# Reading a nanobody interface with 3-oxoacyl-ACP reductase

The target is 3-oxoacyl-ACP reductase: MSTILITGATSGLGRYVAFELVRSGHTVLAHGRDPGRTEQLVAELRTEGDAEGFVADLASLTQVRELGERVAGAHPGLDVLINNAGVGAGASGAGRELSADGHELRLAVNYLAPVVLTRALLPVLRANPPARVVNVGSVGQEPLDFDDIEFRRGYDGFAAYRRAKFALAAHTFALAEELADSGVSVNVLHPATFMDTAMVREGGVTPWNSVADGAPGVLALATKDMGTGNYFDGTDRARAHEATYDREVQKRLSAVTDQLLAL

The starting nanobody, numbered sequentially: QVQLVESGGGVVQPGRSLRLSCAASGFTFDFDVAGWYRQAPGKQRELVASITLISGITNYADSVKGRFTISRDNSKNTMYLQMNSLKPEDTAVYYCAKIVDWSLTQVLYYWGQGTQVTVSS

In silico complex, binder last:
């Protein structure tokens, strides 16, 4: 039985996974952005097993660091982190948006927040082997423009989303290598495509997958030995974008990430 | 401009084959997901086949497994649907799509205009 932090737990896939984990006897630390929805989720989870709520806006790196500190302090037995929270591309044609720290929003929430949270929790994860970091990535992966990491020129929200998810995958592989032989695994997945949503139904398209269809890969990576430094499409081992494995890309990303996070 | 153009539809007898093509302009089949949908009169548009564009992983509706094959040729910026052993229930307008799955609660579709496939019983 594990102690598991899952971000973005108040709706969608995160909510579904949180319930599956608590029903399996795991302690679930459920993160949400909204205090009221997080409190309601935790009340529901507690009818099934051990759960606790944590509130943070992942668009604020200060709040992400504080989240990591609160979880580490309250739960020194933490052995699984699921970085599930994310923000989508926004409406078609919508302009560039900034986080509280002045970073492009998709970069901040989908990449920088997982990096900061994982770093804050690594000491606890290393102390509780076998430990697992599960990064919810995407089938959409587009190489970064290192000359414009903040995507100030020619902004497109879909490209920003794909670039952030590319960065998350590249970071996953670099961190997994760094943590080799530590007892901490780091993996990334695309959970599923075509999930049942109101937008799909209103568009006259029959959904192919439910939120439930996205859960098996996340659950497997959180609770089973799936190796380290891997990308999964659902439960199937697959290849991420080839550039995410490029050592020089990974080194440039690490350097840029440290610059973006300075102070 | 983003544009998808289907071709290869037509009228065929049961048991015959067709190959649909989808040529893309304004984007490439390099990222995200691409797929083929179909819509019979009075029914919702349903997924027939999909392919993940980085990993090449394919999925098929149960009704077409073993008969239909999705593929792509990036040098031609074209996606294909090979349809073998066609049945009258395969009669529909077939649409190719580029699918951007950028969150587990939101999916964006870029659609072609559709091509009619009619299988005479």
């Amino acid at each position: 039985m594990s102690t598991i932090l899952i971000t973005g737990a108040t709706s969608g896939l995160g909510r579904y996974v949180a319930f599956e984990l608590v029903r399996s006897g795991h302690t679930v630390l459920a993160h949400g952005r909204d205090p009221g929805r997080t409190e309601q989720l935790v009340a529901e989870l507690r009818t099934e097993g051990d759960a606790e709520g944590f509130v943070a806006d992942l668009a604020s790196l200060t709040q992400v660091r504080e989240l990591g500190e609160r979880v580490a302090g309250a739960h020194p037995g933490l052995d699984v982190l699921i970085n599930n929270a994310g923000v989508g591309a926004g409406a078609s044609g919508a302009g560039r948006e900034l986080s509280a720290d002045g970073h492009e929003l998709r970069l901040a929430v989908n990449y920088l927040a997982p990096v900061v949270l994982t770093r804050a929790l690594l000491p606890v994860l290393r102390a509780n082997p076998p430990a697992r970091v599960v990064n919810v990535g995407s089938v959409g992966q587009e190489p970064l423009d290192f000359d414009d990491i903040e995507f100030r020129r020619g902004y497109d929200g879909f490209a920003a989303y794909r670039r952030a998810k590319f960065a998350l995958a590249a970071h996953t592989f670099a961190l997994a290598e760094e943590l080799a032989d530590s007892g901490v695994s780091v993996n990334v997945l695309h959970p599923a495509t075509f999930m049942d949503t109101a937008m799909v139904r209103e568009g006259g398209v029959t959904p192919w997958n439910s939120v439930a269809d996205g859960a098996p890969g996340v659950l497997a990576l959180a609770t089973k030995d799936m190796g380290t430094g891997n990308y999964f499409d659902g439960t199937d081992r697959a290849r991420a974008h080839e550039a995410t494995y490029d050592r020089e890309v990974q080194k440039r990303l690490s350097a840029v990430t440290d610059q973006l996070l300075a102070l | 401009q983003v544009q998808l153009v289907e071709s290869g539809g037509g009228v065929v007898q049961p048991g015959r084959s067709l190959r649909l093509s989808c040529a893309a302009s304004g984007f490439t089949f390099d990222f995200d997901v691409a797929g083929w949908y179909r819509q019979a009169p009075g029914k919702q548009r349903e997924l027939v086949a999909s392919i993940t564009l980085i990993s090449g992983i394919t999925n098929y509706a149960d009704s077409v497994k073993g008969r239909f094959t999705i593929s792509r040729d990036n040098s031609k910026n074209t996606m294909y649907l090979q349809m073998n052993s066609l049945k009258p229930e395969d009669t529909a307008v077939y649409y190719c799509a580029k699918i951007v799955d950028w969150s587990l609660t939101q999916v964006l579709y870029y659609w072609g205009q559709g091509t009619q496939v009619t299988v005479s019983s």

All structures and binding changes here come from computational modelling rather than measurement.

## 1. Thr52Ser and Ile54Leu

The starting design, our first parent, has no reliably predicted pose, so the contacts of these CDR2 residues are unknown. With Thr52Ser and Ile54Leu, predicted binding comes out weaker. The variant cannot be placed reliably either, leaving the decline unexplained.

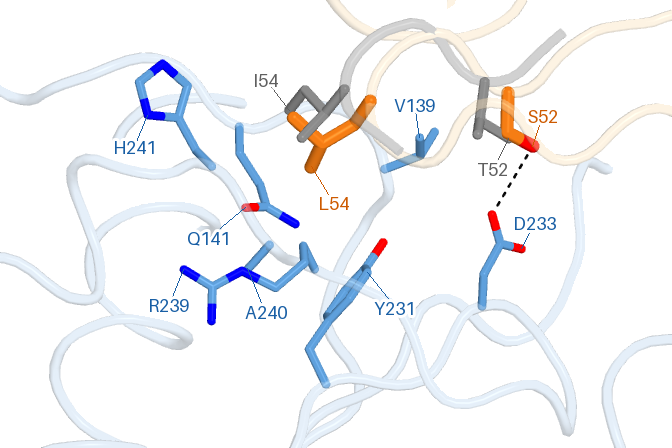
Thr52Ser and Ile54Leu near target Val139, Gln141 and His241, with old side chains gray, new ones orange and target residues blue. Throughout, dashed lines are the polar contacts of just the one model drawn; the description keeps to bonds found in a majority of the models.

## 2. Asp32Pro and Tyr109Asn

Asp32 sits in CDR1 and Tyr109 in CDR3, both without known partners. Changing them to proline and asparagine is expected to weaken binding. The pose stays uncertain, though proline may restrict the shapes CDR1 can adopt.

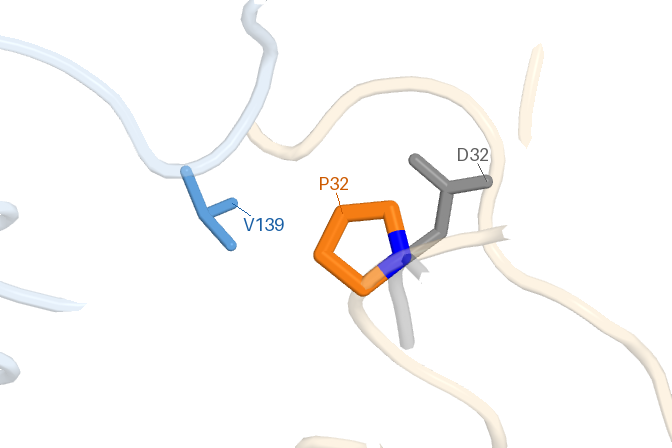
Asp32Pro near target Val139, with the old binder laid onto the new pose.

## 3. Phe31Trp and Asp101Tyr

These mutations enlarge a CDR1 ring and replace a CDR3 charge, again with no known contacts. If both are made, binding is likely to be far better, and this variant becomes the parent.

A credible pose appears. Trp31 rests against target Gln141, Glu142, Pro143 and Arg162. Tyr101 meets target Val139, His190 and Phe194, and hydrogen-bonds to the Phe194 backbone. That largely nonpolar patch plausibly suits a ring better than a carboxylate, although either mutation could drive the gain.

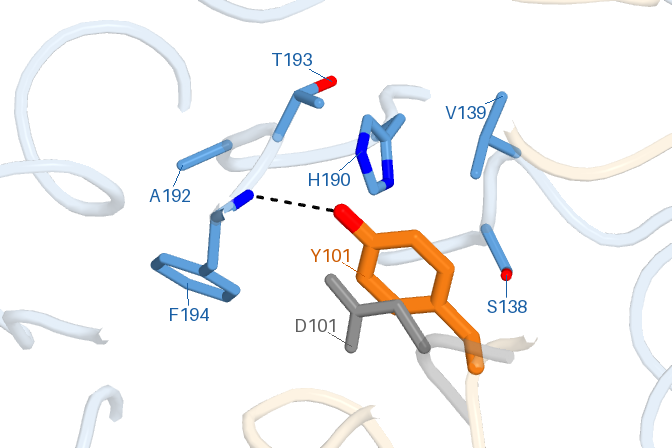
Asp101Tyr among target Val139, His190 and Phe194.

## 4. Ile54Leu and Thr105Ala

Ile54 lies against target Gln141, Ala240 and His241, while Thr105 in CDR3 grazes target Phe194 and Asn209. With Ile54Leu and Thr105Ala, modelled binding comes out far weaker than the parent's.

Leu54 trades target Ala240 for Val139, and Ala105 makes no lasting contact. Both variants containing Leu54 lose ground, hinting that isoleucine's shape matters, but neither isolates it.

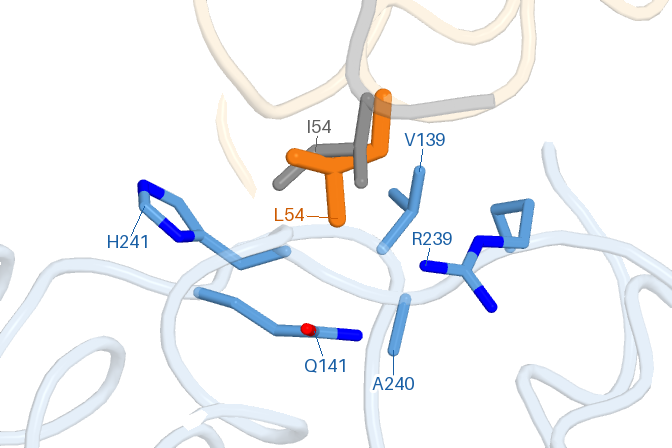
Ile54Leu beside target Val139, Gln141, Ala240 and His241.

## 5. Ser55Thr

Ser55 in CDR2 hydrogen-bonds to the backbone of target Arg239. Ser55Thr is expected to weaken binding sharply, and no dependable pose remains. Threonine keeps the hydroxyl, so its extra methyl probably crowds the site or strains the loop.

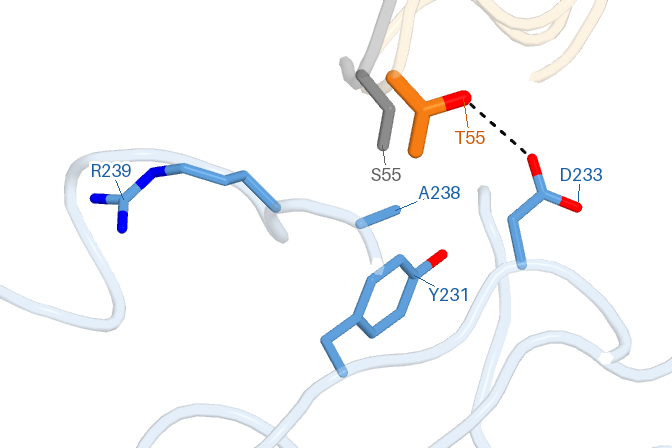
Ser55Thr near target Ala238 and Arg239.

## 6. Trp31Asn and Val33His

In CDR1, Trp31 covers target Gln141 through Pro143 and Arg162, while Val33 touches target Val139, Thr193 and Met195. If Trp31Asn and Val33His are made, binding is likely to be far poorer.

The pose becomes uncertain. A larger, polar histidine may fit badly among valine's mostly nonpolar neighbours, but this pair alone cannot assign blame.

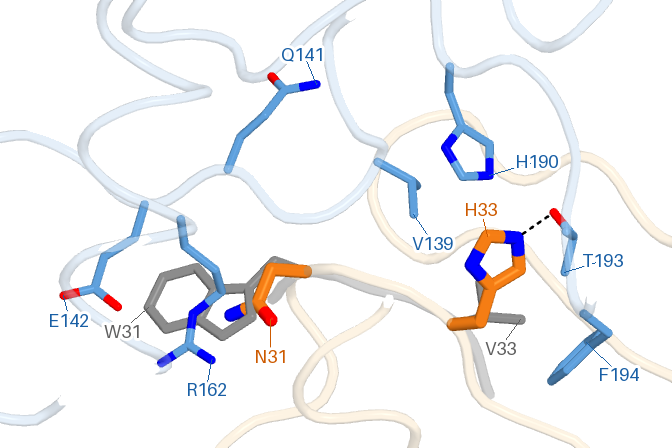
Trp31Asn and Val33His near target Val139, Gln141, Arg162 and Thr193.

## 7. Ser55Thr and Tyr101Glu

Ser55 and Tyr101 hydrogen-bond to the target backbone at Arg239 and Phe194, respectively. With Ser55Thr and Tyr101Glu, computed binding comes out far weaker, with no trustworthy pose. Ser55Thr does that by itself, so the cost of glutamate cannot be separated out.

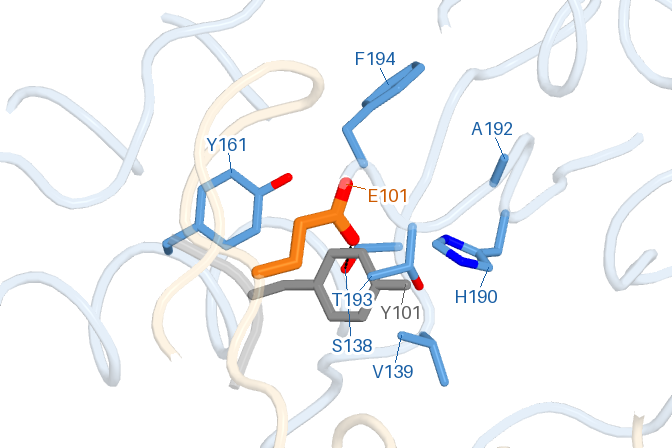
Tyr101Glu among target Val139, His190 and Phe194.

## 8. Trp31Phe and Tyr109Leu

Trp31 leans on the target's Gln141 loop and Arg162. Tyr109 touches target Thr197 and hydrogen-bonds to the Phe194 backbone. Trp31Phe with Tyr109Leu is expected to weaken binding.

Phe31 keeps the same partners, whereas Leu109 only brushes target Arg201, Gly203, Gly204 and Thr206. Losing tyrosine's hydrogen bond is a plausible cause, though the backbone bond between binder Asp32 and target Val139 also disappears.

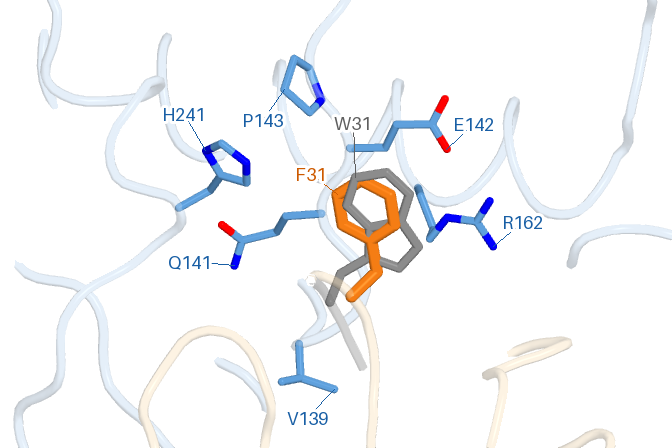
Trp31Phe against target Gln141, Glu142, Pro143 and Arg162.

## 9. Ser55Asn and Ser103Asn

Ser55 bonds to the target's Arg239 backbone, and Ser103 in CDR3 skims target Gly88 and Tyr161. If both become asparagine, binding is likely to be comparable, so the parent stays.

Asn55 keeps the bond and also rests against Arg239, while Asn103 remains peripheral. Contacts elsewhere are both gained and lost. Position 55 apparently tolerates some extra size, which points to branching near the backbone as threonine's problem.

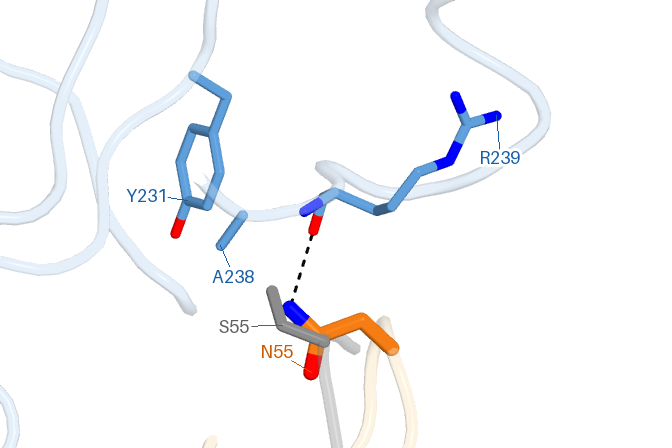
Ser55Asn beside target Tyr231, Ala238 and Arg239.

## 10. Ile57Arg and Val107Trp

Ile57 in CDR2 contacts target Asp233, and Val107 in CDR3 lightly meets target Phe194, Val205 and Pro207. With Ile57Arg and Val107Trp, predicted binding comes out weaker.

Arg57 forms salt bridges with target Asp233 and Asp236, and Trp107 lies along target Thr206 through Trp208. However, binder Asp32 and Ser55 lose their hydrogen bonds to the target backbone. The bulkier side chains may buy their new contacts by displacing existing ones.

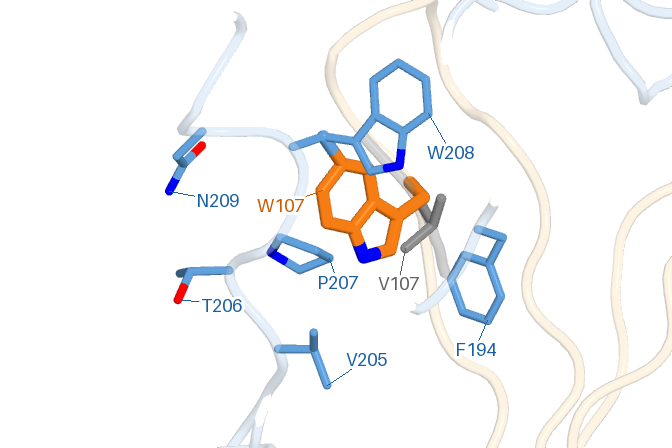
Val107Trp alongside target Thr206, Pro207 and Trp208.

## 11. Trp31Arg

Trp31 touches a target patch carrying both charges, on Glu142 and Arg162. Trp31Arg is expected to weaken binding greatly.

Arg31 makes a salt bridge with Glu142 but also presses against the positive Arg162, and repulsion may outweigh attraction. Binder Asp32 and Tyr101 also lose hydrogen bonds to the target backbone.

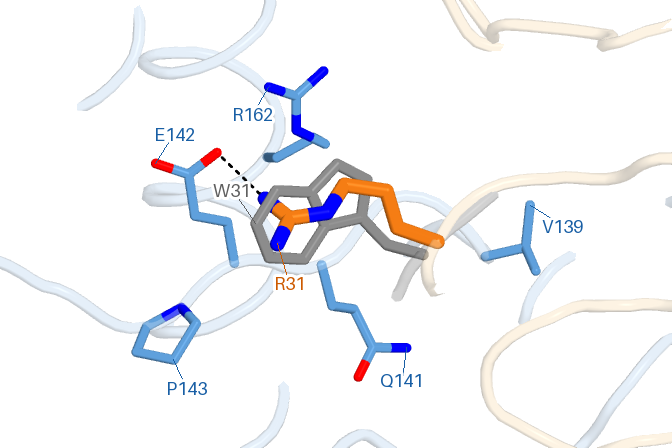
Trp31Arg near target Glu142 and Arg162.

## 12. Asp32Tyr and Leu104Lys

Asp32 pairs backbone to backbone with target Val139. Leu104 in CDR3 nestles among target Leu13, Val136 and Pro191, its backbone bonding to target Tyr161. If Asp32Tyr and Leu104Lys are made, binding is likely to be much poorer.

No convincing pose emerges. Burying lysine's charge in a greasy pocket is probably costly, though the bulk of Tyr32 could contribute.

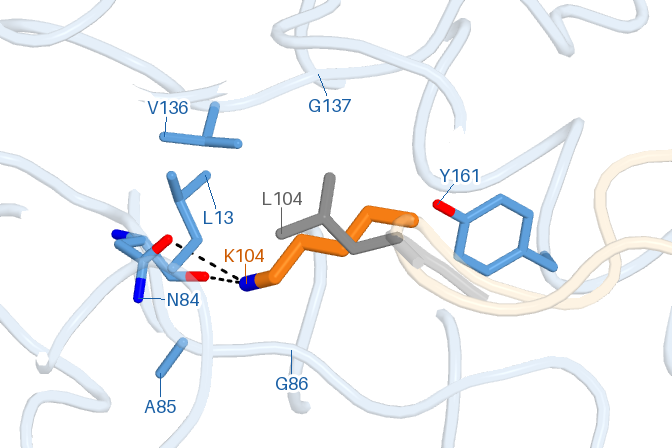
Leu104Lys among target Leu13, Val136 and Tyr161.

## 13. Ile54Tyr and Leu104Met

Ile54 meets target Gln141, Ala240 and His241, and Leu104 occupies the pocket by target Leu13. With Ile54Tyr and Leu104Met, modelled binding comes out far weaker.

The binder can no longer be placed with confidence. Methionine preserves nonpolar character, so the trouble may be shape, whether its longer chain or the large ring at 54.

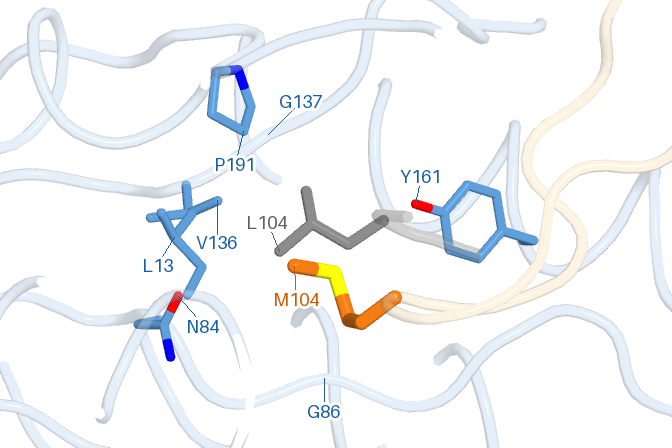
Leu104Met among target Leu13, Val136 and Pro191.

## 14. Trp31Glu and Val100Tyr

Trp31 borders target Glu142 and Arg162, while Val100 in CDR3 rests on target Phe158. Trp31Glu with Val100Tyr is expected to weaken binding severely.

Without a reliable pose, the reasons are tentative: Glu31 could repel target Glu142, or Tyr100 could be too large for valine's space.

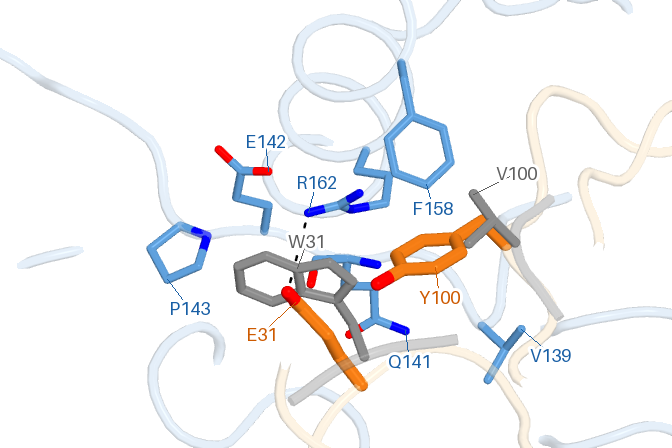
Trp31Glu and Val100Tyr near target Glu142, Phe158 and Arg162.

## 15. Trp31Asn

Trp31 spreads its ring across target Gln141, Glu142, Pro143 and Arg162. If Trp31Asn is made alone, binding is likely to be better, and this variant becomes the parent.

Asn31 hydrogen-bonds to the Gln141 backbone, and a small neutral amide may suit this mixed-charge patch better than a ring. Binder Trp102 gains contact with target Gly90. Asp32 and Tyr101 lose their bonds to the target backbone here too, so those losses alone are unlikely to explain earlier declines. The result also implicates Val33His in variant 6.

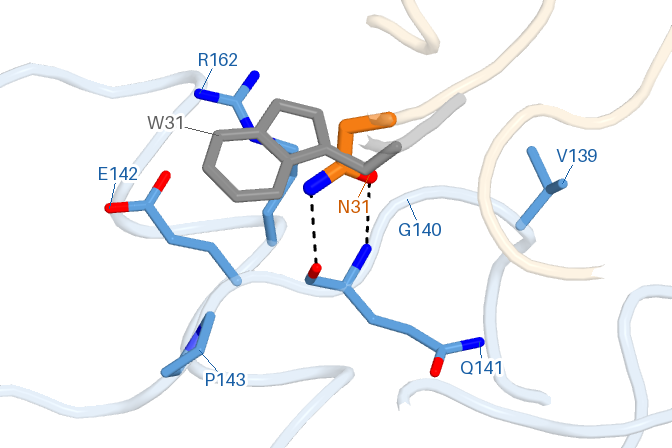
Trp31Asn beside target Gln141, Glu142 and Arg162.

## 16. Ser50Arg and Trp102Gly

Ser50 in CDR2 just reaches target Met195. Trp102 in CDR3 contacts target Gly90, Ala91 and Phe158, and shares a backbone hydrogen bond with target Ala89. With Ser50Arg and Trp102Gly, predicted binding comes out stronger, and both are kept.

Arg50 lies against target Trp208, and Gly102 retains the Ala89 bond. Binder Gln106 now touches Phe158 and bonds to the Ala89 and Gly90 backbones, while Leu104 loses its bond to target Tyr161. Removing the ring may make room for Gln106, but neither mutation is tested alone.

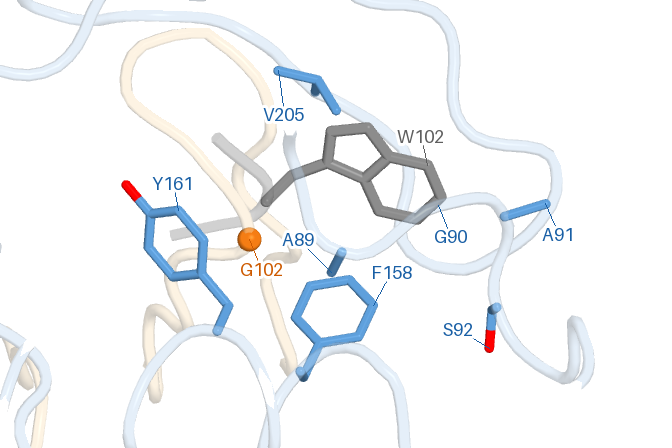
Trp102Gly near target Ala89, Gly90, Ala91 and Phe158.

## What this target wants

The best design is variant 16, predicted to bind far better than the start and with a confidently modelled interface. It carries Phe31Asn, Ser50Arg, Asp101Tyr and Trp102Gly: QVQLVESGGGVVQPGRSLRLSCAASGFTFDNDVAGWYRQAPGKQRELVARITLISGITNYADSVKGRFTISRDNSKNTMYLQMNSLKPEDTAVYYCAKIVYGSLTQVLYYWGQGTQVTVSS

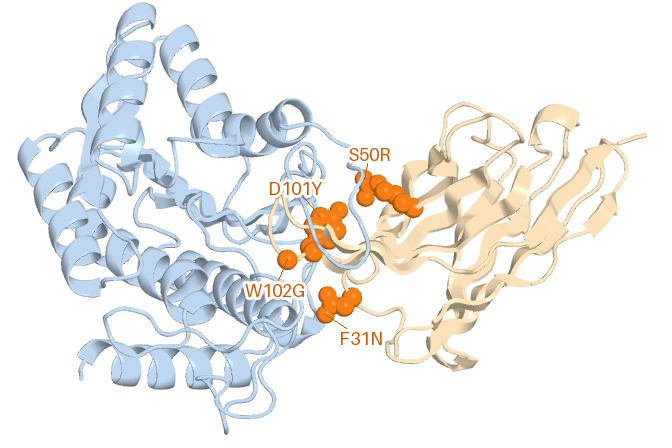
The final complex, with the target pale blue, the binder pale orange and side chains that differ from the start as orange spheres.

The predictions favor a CDR3 that combines nonpolar packing with hydrogen bonds to the target backbone. Aromatic Tyr101 sits against target Val139, His190 and Thr193, and aliphatic Leu104 against target Pro191 and Phe194. Val100 and Leu108 cover target Phe158, Val107 and Tyr109 meet target Met195, and Gly102 and Gln106 bond to the target's Ala89 loop.

In CDR1, they favor a neutral amide at 31, a compact nonpolar Val33, and Asp32, which now forms a salt bridge with target Arg162. In CDR2, they favor the long Arg50 against target Trp208, isoleucine at 54 and 57, and a small hydrogen-bonding residue at 55.

The clearest things to avoid are arginine at 31 and threonine at 55, each tested alone. Paired mutations also caution against histidine at 33, extra bulk at 54 or 100, and charge at 104. New salt bridges are no guarantee here, as both Arg31 and Arg57 form them in variants predicted to bind more weakly.